# Antibody variants against the putative monooxygenase YcnE

Target, YcnE from Bacillus: MIVLQAYIKVKPEKREEFLSEAQSLVQHSRAEEGNAQYDLFEKVGEENTFVMLEKWKDEAAMKFHNETAHFQGFVAKGKELLSAPLDVVRTELSE

Starting antibody Fv: VH: QVQLQESGPGLVKPSQTLSLTCSFSGFSFTNAIIRLGWIRQPSGKGLEWLAYIDPSGNKYYNPSLKSRLTISKDTSKNQVSLKITSVTAADTAVYFCARTDLFYIDYWGQGTLVTVSS VL: DIQMTQSTSSLSASVGDRVTITCRASQRIHNGLAWYQQKPGKAVKLLIYYAKYLDSGVPSRFSGSGSGTDYTLTISSLQQEDFATYFCQQDPNDTVTFGQGTKLEIK

Predicted structure:
Amino acid sequence: MIVLQAYIKVKPEKREEFLSEAQSLVQHSRAEEGNAQYDLFEKVGEENTFVMLEKWKDEAAMKFHNETAHFQGFVAKGKELLSAPLDVVRTELSE
Amino acid sequence: QVQLQESGPGLVKPSQTLSLTCSFSGFSFTNAIIRLGWIRQPSGKGLEWLAYIDPSGNKYYNPSLKSRLTISKDTSKNQVSLKITSVTAADTAVYFCARTDLFYIDYWGQGTLVTVSS
Amino acid sequence: DIQMTQSTSSLSASVGDRVTITCRASQRIHNGLAWYQQKPGKAVKLLIYYAKYLDSGVPSRFSGSGSGTDYTLTISSLQQEDFATYFCQQDPNDTVTFGQGTKLEIK
Repeated sequence: MIVLQAYIKVKPEKREEFLSEAQSLVQHSRAEEGNAQYDLFEKVGEENTFVMLEKWKDEAAMKFHNETAHFQGFVAKGKELLSAPLDVVRTELSE
Repeated sequence: QVQLQESGPGLVKPSQTLSLTCSFSGFSFTNAIIRLGWIRQPSGKGLEWLAYIDPSGNKYYNPSLKSRLTISKDTSKNQVSLKITSVTAADTAVYFCARTDLFYIDYWGQGTLVTVSS
Repeated sequence: DIQMTQSTSSLSASVGDRVTITCRASQRIHNGLAWYQQKPGKAVKLLIYYAKYLDSGVPSRFSGSGSGTDYTLTISSLQQEDFATYFCQQDPNDTVTFGQGTKLEIK
């Protein structure tokens, strides 16, 4: 089991566009066979600071996800929507 | 500002081990989306990917060269290194340090020439 | 393995011309294509990522397009500084493959 914590900082003027794109990303990512969790959280007290909590079955599941149109499209928009690059923390769980 | 600087021996004799070091600055090598590695270009030829390493220490090698390549990192020195064993004249090239963000190389070093000659 | 082919090895054009450079993948790819510019004695620079998005600081005369197996880089009005070799690249996570390069010569 692979856990990702993707830290996301959103430009204030792009908040609504980001949330719309993120909802689509979450919906399509949860439909992937190898996905165990895909949830977006906002930091209390720090508007426009988010974390995407992801759980993937294995490395193959993550490689498949990275090639999807919904993931690639979201990452490509990142320079337009985000105030900083994505910062991703990876943890491997024994299961 | 992201900076990548290669250093290497310039000249290596056949059958020896070629050692390269990339010193990097301007970012933290802790982001799991980032990889650092090596690409080479023989004179007048195309680009050939050699290896990448990520912050967790996962290593990715060009399958055709994997038996001769070793990539490593030294986090305390902000360095990534490559060794190529048993070099021949075919290993003469400019060697680039590169940083990737998933699918694309967003920063390249200036390159260092390594010549394999008697 | 995905092979990337740039069938044209060199082009000659004049300042002000519209130039198109092509890249073909051996099988379908999903926007994971980049274009790079290499000038003699200079570091290689990223121009286009995910097939169509300009990297920061890249002039708007550069554009990328394509899908599936066929991709193009276009320079809408060629400038003297655009003399360079252009490479396409595909990276489906672990394996990096490059096109052979197209050298653009300014008349």

The site on YcnE combines helical residues between Lys63 and Lys79, loop residue Leu86, and strand residues Asp87, Val88 and Arg90.

Structures and binding changes alike are computed by a model that judges predicted interfaces, and none is measured. Each step alters the template, the best design so far. Antibody residues are marked heavy or light and numbered sequentially along each chain.

## Step 1

Problem: What does heavy N31M, in CDR-H1, do?

Solution: It ranks worse than the start, which remains the template. A polar amide gives way to a greasy side chain, but neither antibody is placed reliably on the target, so contacts offer no explanation.

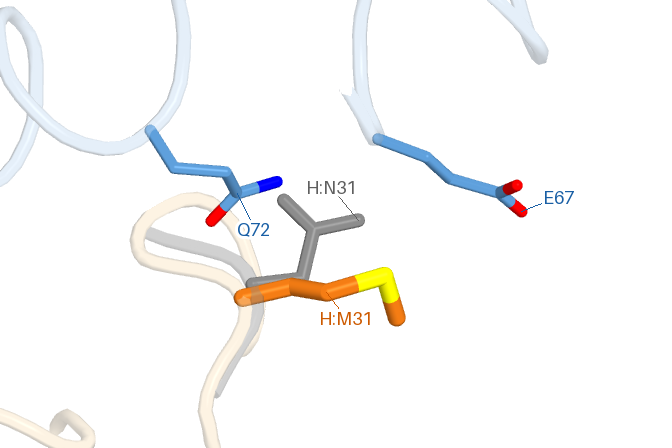
Heavy N31M near target Glu67 and Gln72, with the old binder overlaid on the new pose (old side chain gray, new orange, target blue). Each close-up shows one of several predicted models, with close polar atoms joined by dashes; the text counts only contacts that most of the models share.

## Step 2

Problem: How does heavy N31Y/light Y50I fare?

Solution: The pair is predicted to impair binding and is dropped. CDR-H1 gains an aromatic ring while CDR-L2 loses one. The pose stays uncertain, and neither swap can be blamed alone.

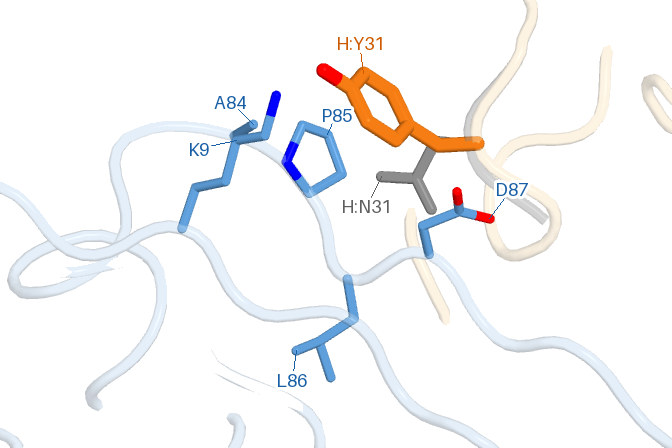
Heavy N31Y near target Pro85, Leu86 and Asp87, with the old binder overlaid on the new pose.

## Step 3

Problem: What follows from heavy L102F, in CDR-H3?

Solution: This swap ranks far better and enters the template. The antibody now has a credible pose, with heavy Phe102 against target Phe71, Val75 and Leu86. A broad ring probably fills this hydrophobic patch between helix and loop more fully than leucine.

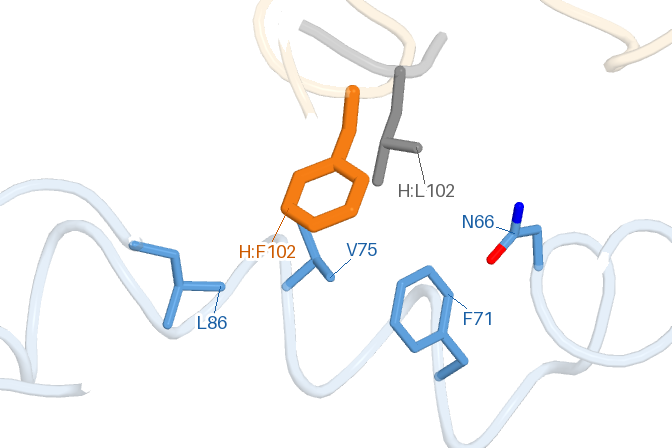
Heavy L102F among target Asn66, Phe71, Val75 and Leu86.

## Step 4

Problem: What about heavy D101E/light P92R, in the two CDR3 loops?

Solution: Together they are predicted to improve binding, and both are kept. Neither old residue holds a lasting contact. Light Arg92 now lies against target Glu67 and hydrogen-bonds to its backbone, while heavy Glu101 grazes target Lys79 and Pro85. Light Tyr53 also meets target Lys77, and the light Asn93 backbone hydrogen-bonds to target Glu67. Longer reach may help at either position, but this step cannot divide the credit.

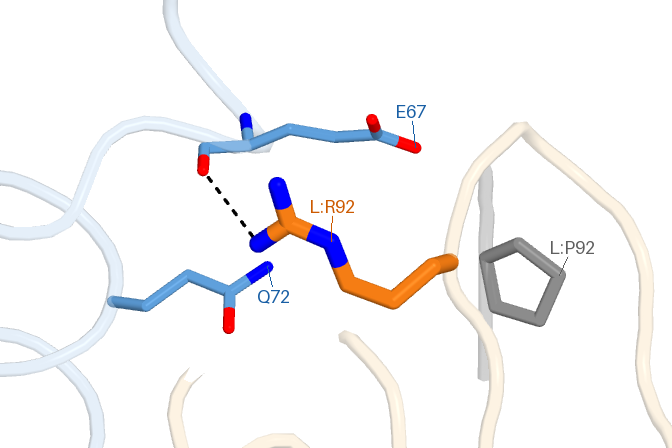
Light P92R beside target Glu67 and Gln72.

## Step 5

Problem: How does the framework swap light Y49E compare?

Solution: It ranks far worse and is discarded. Light Tyr49 rests on target Ala76 and Lys79 and hydrogen-bonds to that alanine's backbone. Glutamate still touches the alanine and forms a salt bridge with the lysine, but the hydrogen bond disappears, and light Tyr50 leaves target Ala76. The charge pair apparently cannot replace the ring and its hydroxyl.

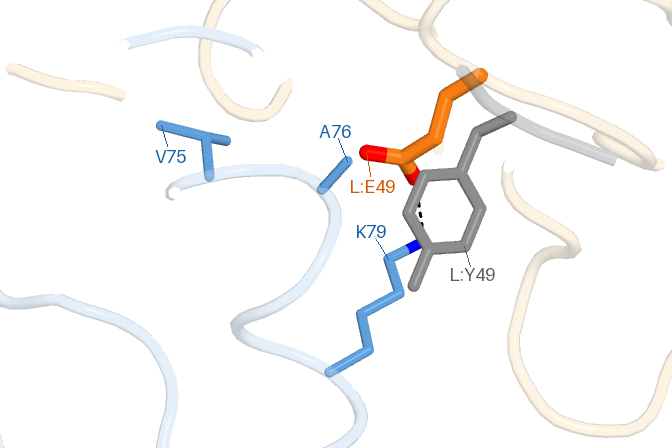
Light Y49E beside target Val75, Ala76 and Lys79.

## Step 6

Problem: What happens with heavy S56N/F102L?

Solution: Predicted binding is greatly impaired, so the template stands. In CDR-H2, heavy Asn56 sits more firmly on target Arg90 than serine does and hydrogen-bonds to target Glu92. Heavy Leu102, however, keeps only target Val75 from the hydrophobic patch. The light chain's contacts also rearrange, with light Tyr49 losing target Ala76. Step 3 makes the missing ring the likelier cause.

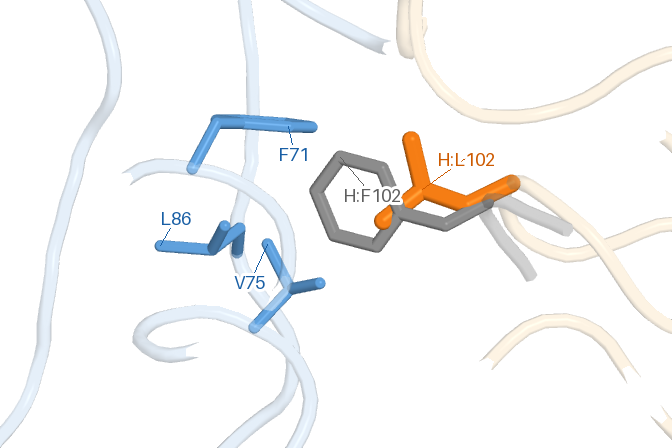
Heavy F102L facing target Phe71, Val75 and Leu86.

## Step 7

Problem: Where does heavy F103L, in CDR-H3, rank?

Solution: It ranks worse and is not kept. Heavy Phe103 touches target Asn66, Phe71 and Gln72, whereas leucine reaches only the glutamine. It seems to surrender contact without bringing anything in exchange.

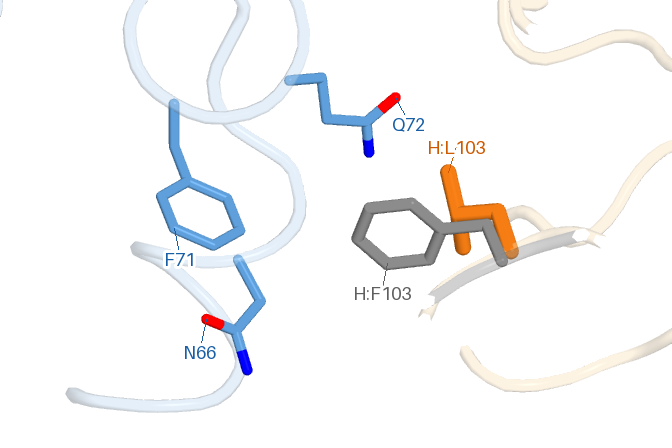
Heavy F103L beside target Asn66, Phe71 and Gln72.

## Step 8

Problem: What is the effect of light N93R, in CDR-L3?

Solution: The swap is predicted to impair binding, so asparagine stays. The backbone hydrogen bond from light Asn93 to target Glu67 disappears, and arginine merely brushes target Asn66. Light Arg92 loses its own hydrogen bond to that glutamate, and light Tyr53 leaves target Lys77. The bulky side chain may unseat the loop.

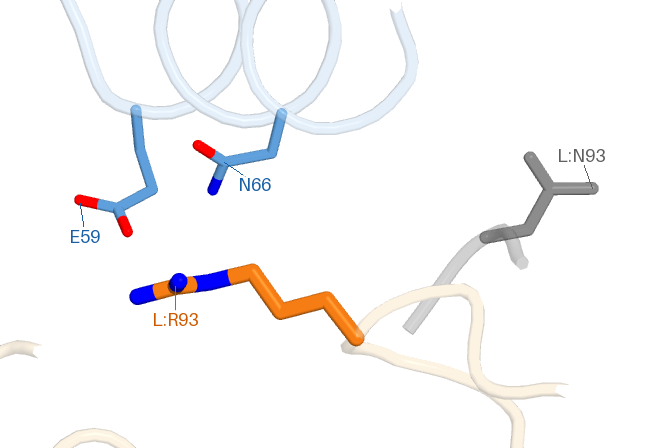
Light N93R near target Glu59 and Asn66, with the old binder overlaid on the new pose.

## Step 9

Problem: How does light Y49R fare?

Solution: It ranks far worse, leaving the template unchanged. Tyrosine's packing and hydrogen bond give way to a positive charge near target Lys79. Farther off, heavy Ile33 loses target Leu86, and heavy Phe103 loses target Phe71 and Gln72. Repulsion may contribute, but since glutamate also fares badly here, losing tyrosine is the likely common cause.

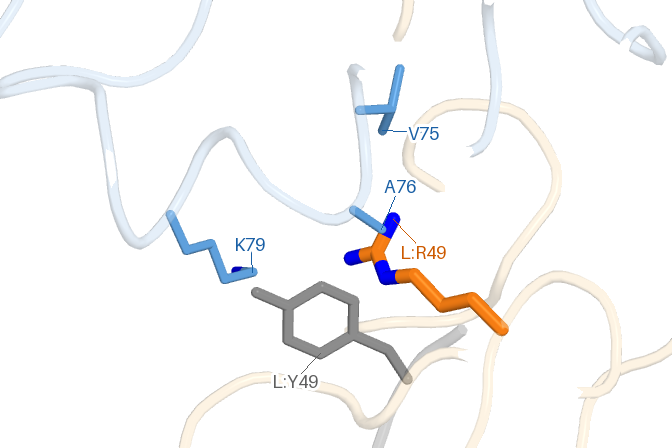
Light Y49R beside target Val75, Ala76 and Lys79.

## Step 10

Problem: What does heavy A32Y, in CDR-H1, change?

Solution: The ranking hardly moves, and alanine stays. Both residues contact target Val88 and share a backbone-to-backbone hydrogen bond with it. Tyrosine adds packing against target Met62 and Arg90, plus a hydrogen bond to that arginine. These extras bring no clear gain, suggesting that the backbone pairing matters more.

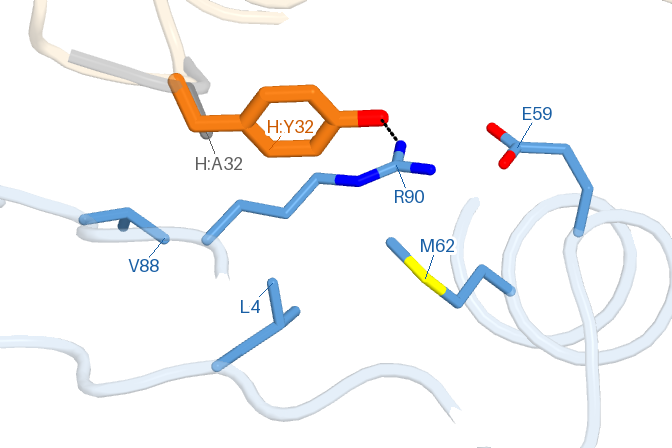
Heavy A32Y among target Met62, Val88 and Arg90.

## Step 11

Problem: What comes of light Y50H, in CDR-L2?

Solution: Histidine ranks worse and is set aside. Light Tyr50 lies along target Gln72, Gly73 and Ala76, and the smaller ring misses the glycine. Tyrosine probably covers this shallow helical surface better.

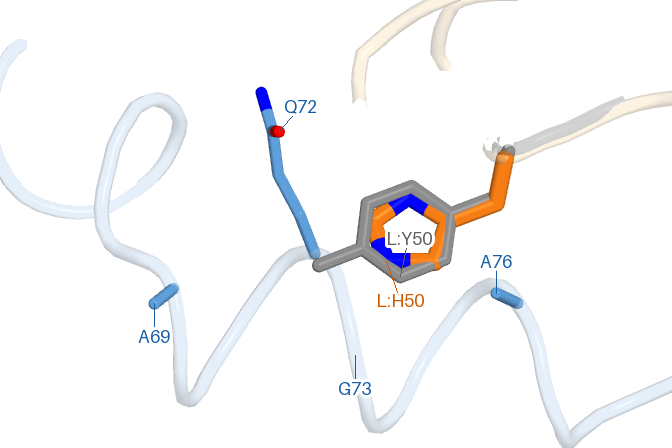
Light Y50H along target Ala69, Gln72, Gly73 and Ala76.

## Step 12

Problem: How does light N93K compare?

Solution: Predicted binding is about level, so the template stands. Light Lys93 keeps the backbone hydrogen bond to target Glu67, although light Arg92 loses its bond there. Positive charge alone therefore seems not to explain step 8, and preserving the backbone contact may count for more.

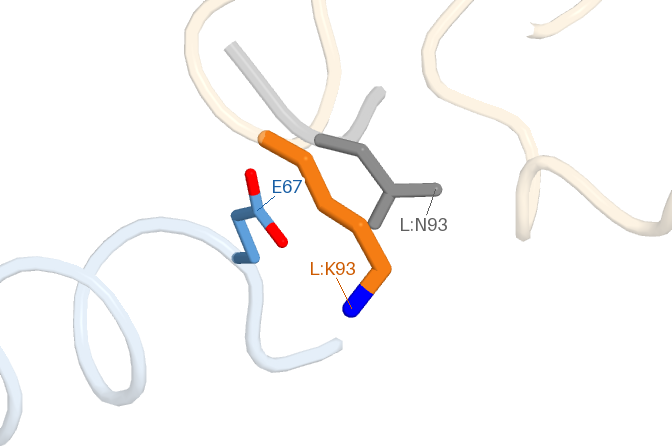
Light N93K beside target Glu67.

## Step 13

Problem: What happens with heavy F103D?

Solution: The variant ranks better and becomes the template. Aspartate gives up the ring's packing and only skims target Asn66, but the pose shifts. Target Lys79 gains a salt bridge with heavy Glu101 and a hydrogen bond with heavy Tyr104, while light His30 meets target Glu67. In exchange, light Tyr49 loses its hydrogen bond to target Ala76, and light Tyr50 leaves target Gly73 and Ala76. The benefit probably comes from this repositioning, which leucine does not produce.

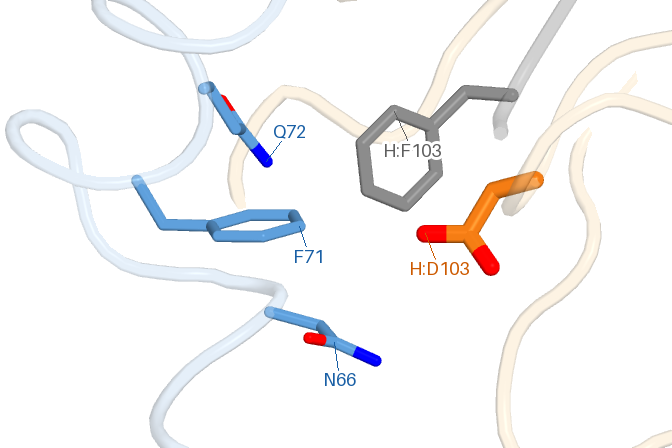
Heavy F103D beside target Asn66, Phe71 and Gln72.

## Step 14

Problem: Where does heavy F102L/D103M rank?

Solution: It ranks worse, and neither swap is kept. Heavy Leu102 holds target Phe71 and Val75 but loses Leu86. Heavy Met103 makes no consistent contact, and the salt bridge from heavy Glu101 to target Lys79 breaks. Either swap could contribute.

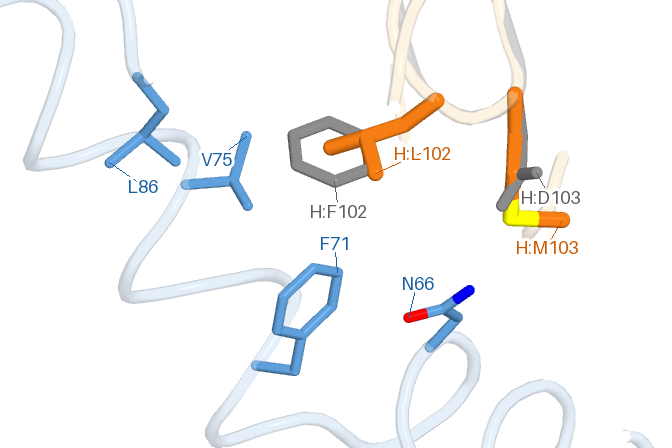
Heavy F102L/D103M near target Asn66, Phe71, Val75 and Leu86.

## Step 15

Problem: What does light G32Y/Y53I do?

Solution: The pair is predicted to impair binding severely and is dropped. In the template, light Gly32 in CDR-L1 just reaches target Gln72, and light Tyr53 in CDR-L2 rests on target Ala76. The variant cannot be placed reliably. Crowding at the former glycine or loss of the CDR-L2 ring is plausible, but contacts cannot settle it.

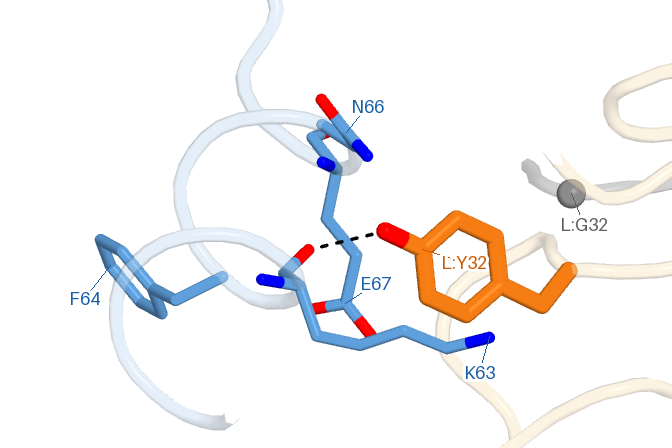
Light G32Y near target Lys63, Phe64, Asn66 and Glu67.

## Step 16

Problem: What is the effect of heavy E101D?

Solution: Aspartate ranks worse, so glutamate stays. Both form a salt bridge with target Lys79, leaving the difference unexplained by contacts. Glutamate's extra methylene may allow better geometry.

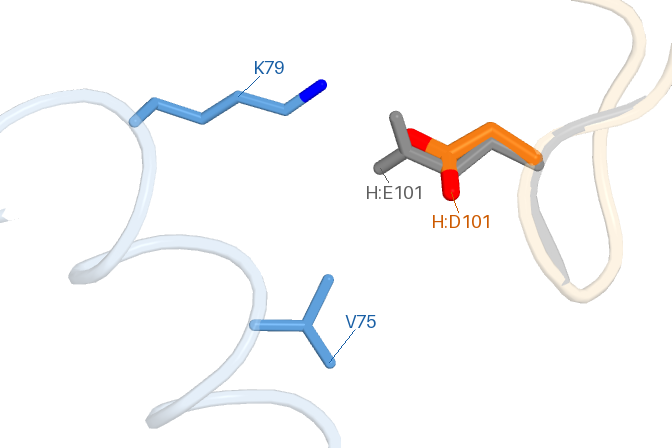
Heavy E101D beside target Val75 and Lys79.

## What this target wants

The best design comes from step 13 and ranks far better than the start. It carries heavy D101E/L102F/F103D and light P92R, and its interface is predicted with confidence.

Final antibody: VH: QVQLQESGPGLVKPSQTLSLTCSFSGFSFTNAIIRLGWIRQPSGKGLEWLAYIDPSGNKYYNPSLKSRLTISKDTSKNQVSLKITSVTAADTAVYFCARTEFDYIDYWGQGTLVTVSS VL: DIQMTQSTSSLSASVGDRVTITCRASQRIHNGLAWYQQKPGKAVKLLIYYAKYLDSGVPSRFSGSGSGTDYTLTISSLQQEDFATYFCQQDRNDTVTFGQGTKLEIK

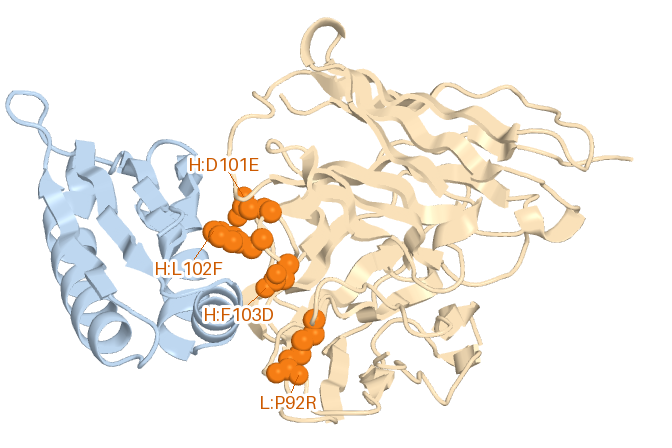
The whole final complex, with the target pale blue, the antibody pale orange and side chains that differ from the start as orange spheres.

In CDR-H3, the predictions favor an aromatic ring flanked by acids. Heavy Phe102 covers target Phe71, Val75 and Leu86. Heavy Glu101, preferred over aspartate, joins heavy Tyr104 at target Lys79. Heavy Asp103 makes little contact and appears to help through the pose it permits.

Along the helical surface, they favor tyrosines: light Tyr49 against target Ala76 and Lys79, and light Tyr50 against target Gln72 and Val75. Salt bridges link light Arg92 to target Glu67 and light Asp94 to target Lys63, though neither is tested alone. At the strand, heavy Asn31 and Ala32 hydrogen-bond to the target backbone and heavy Ile33 touches target Val88; enlarging the alanine to tyrosine brings no clear benefit.

The predictions argue against leucine at heavy 102 or 103, either charge at light 49, histidine at light 50, arginine at light 93, and the light G32Y/Y53I pair.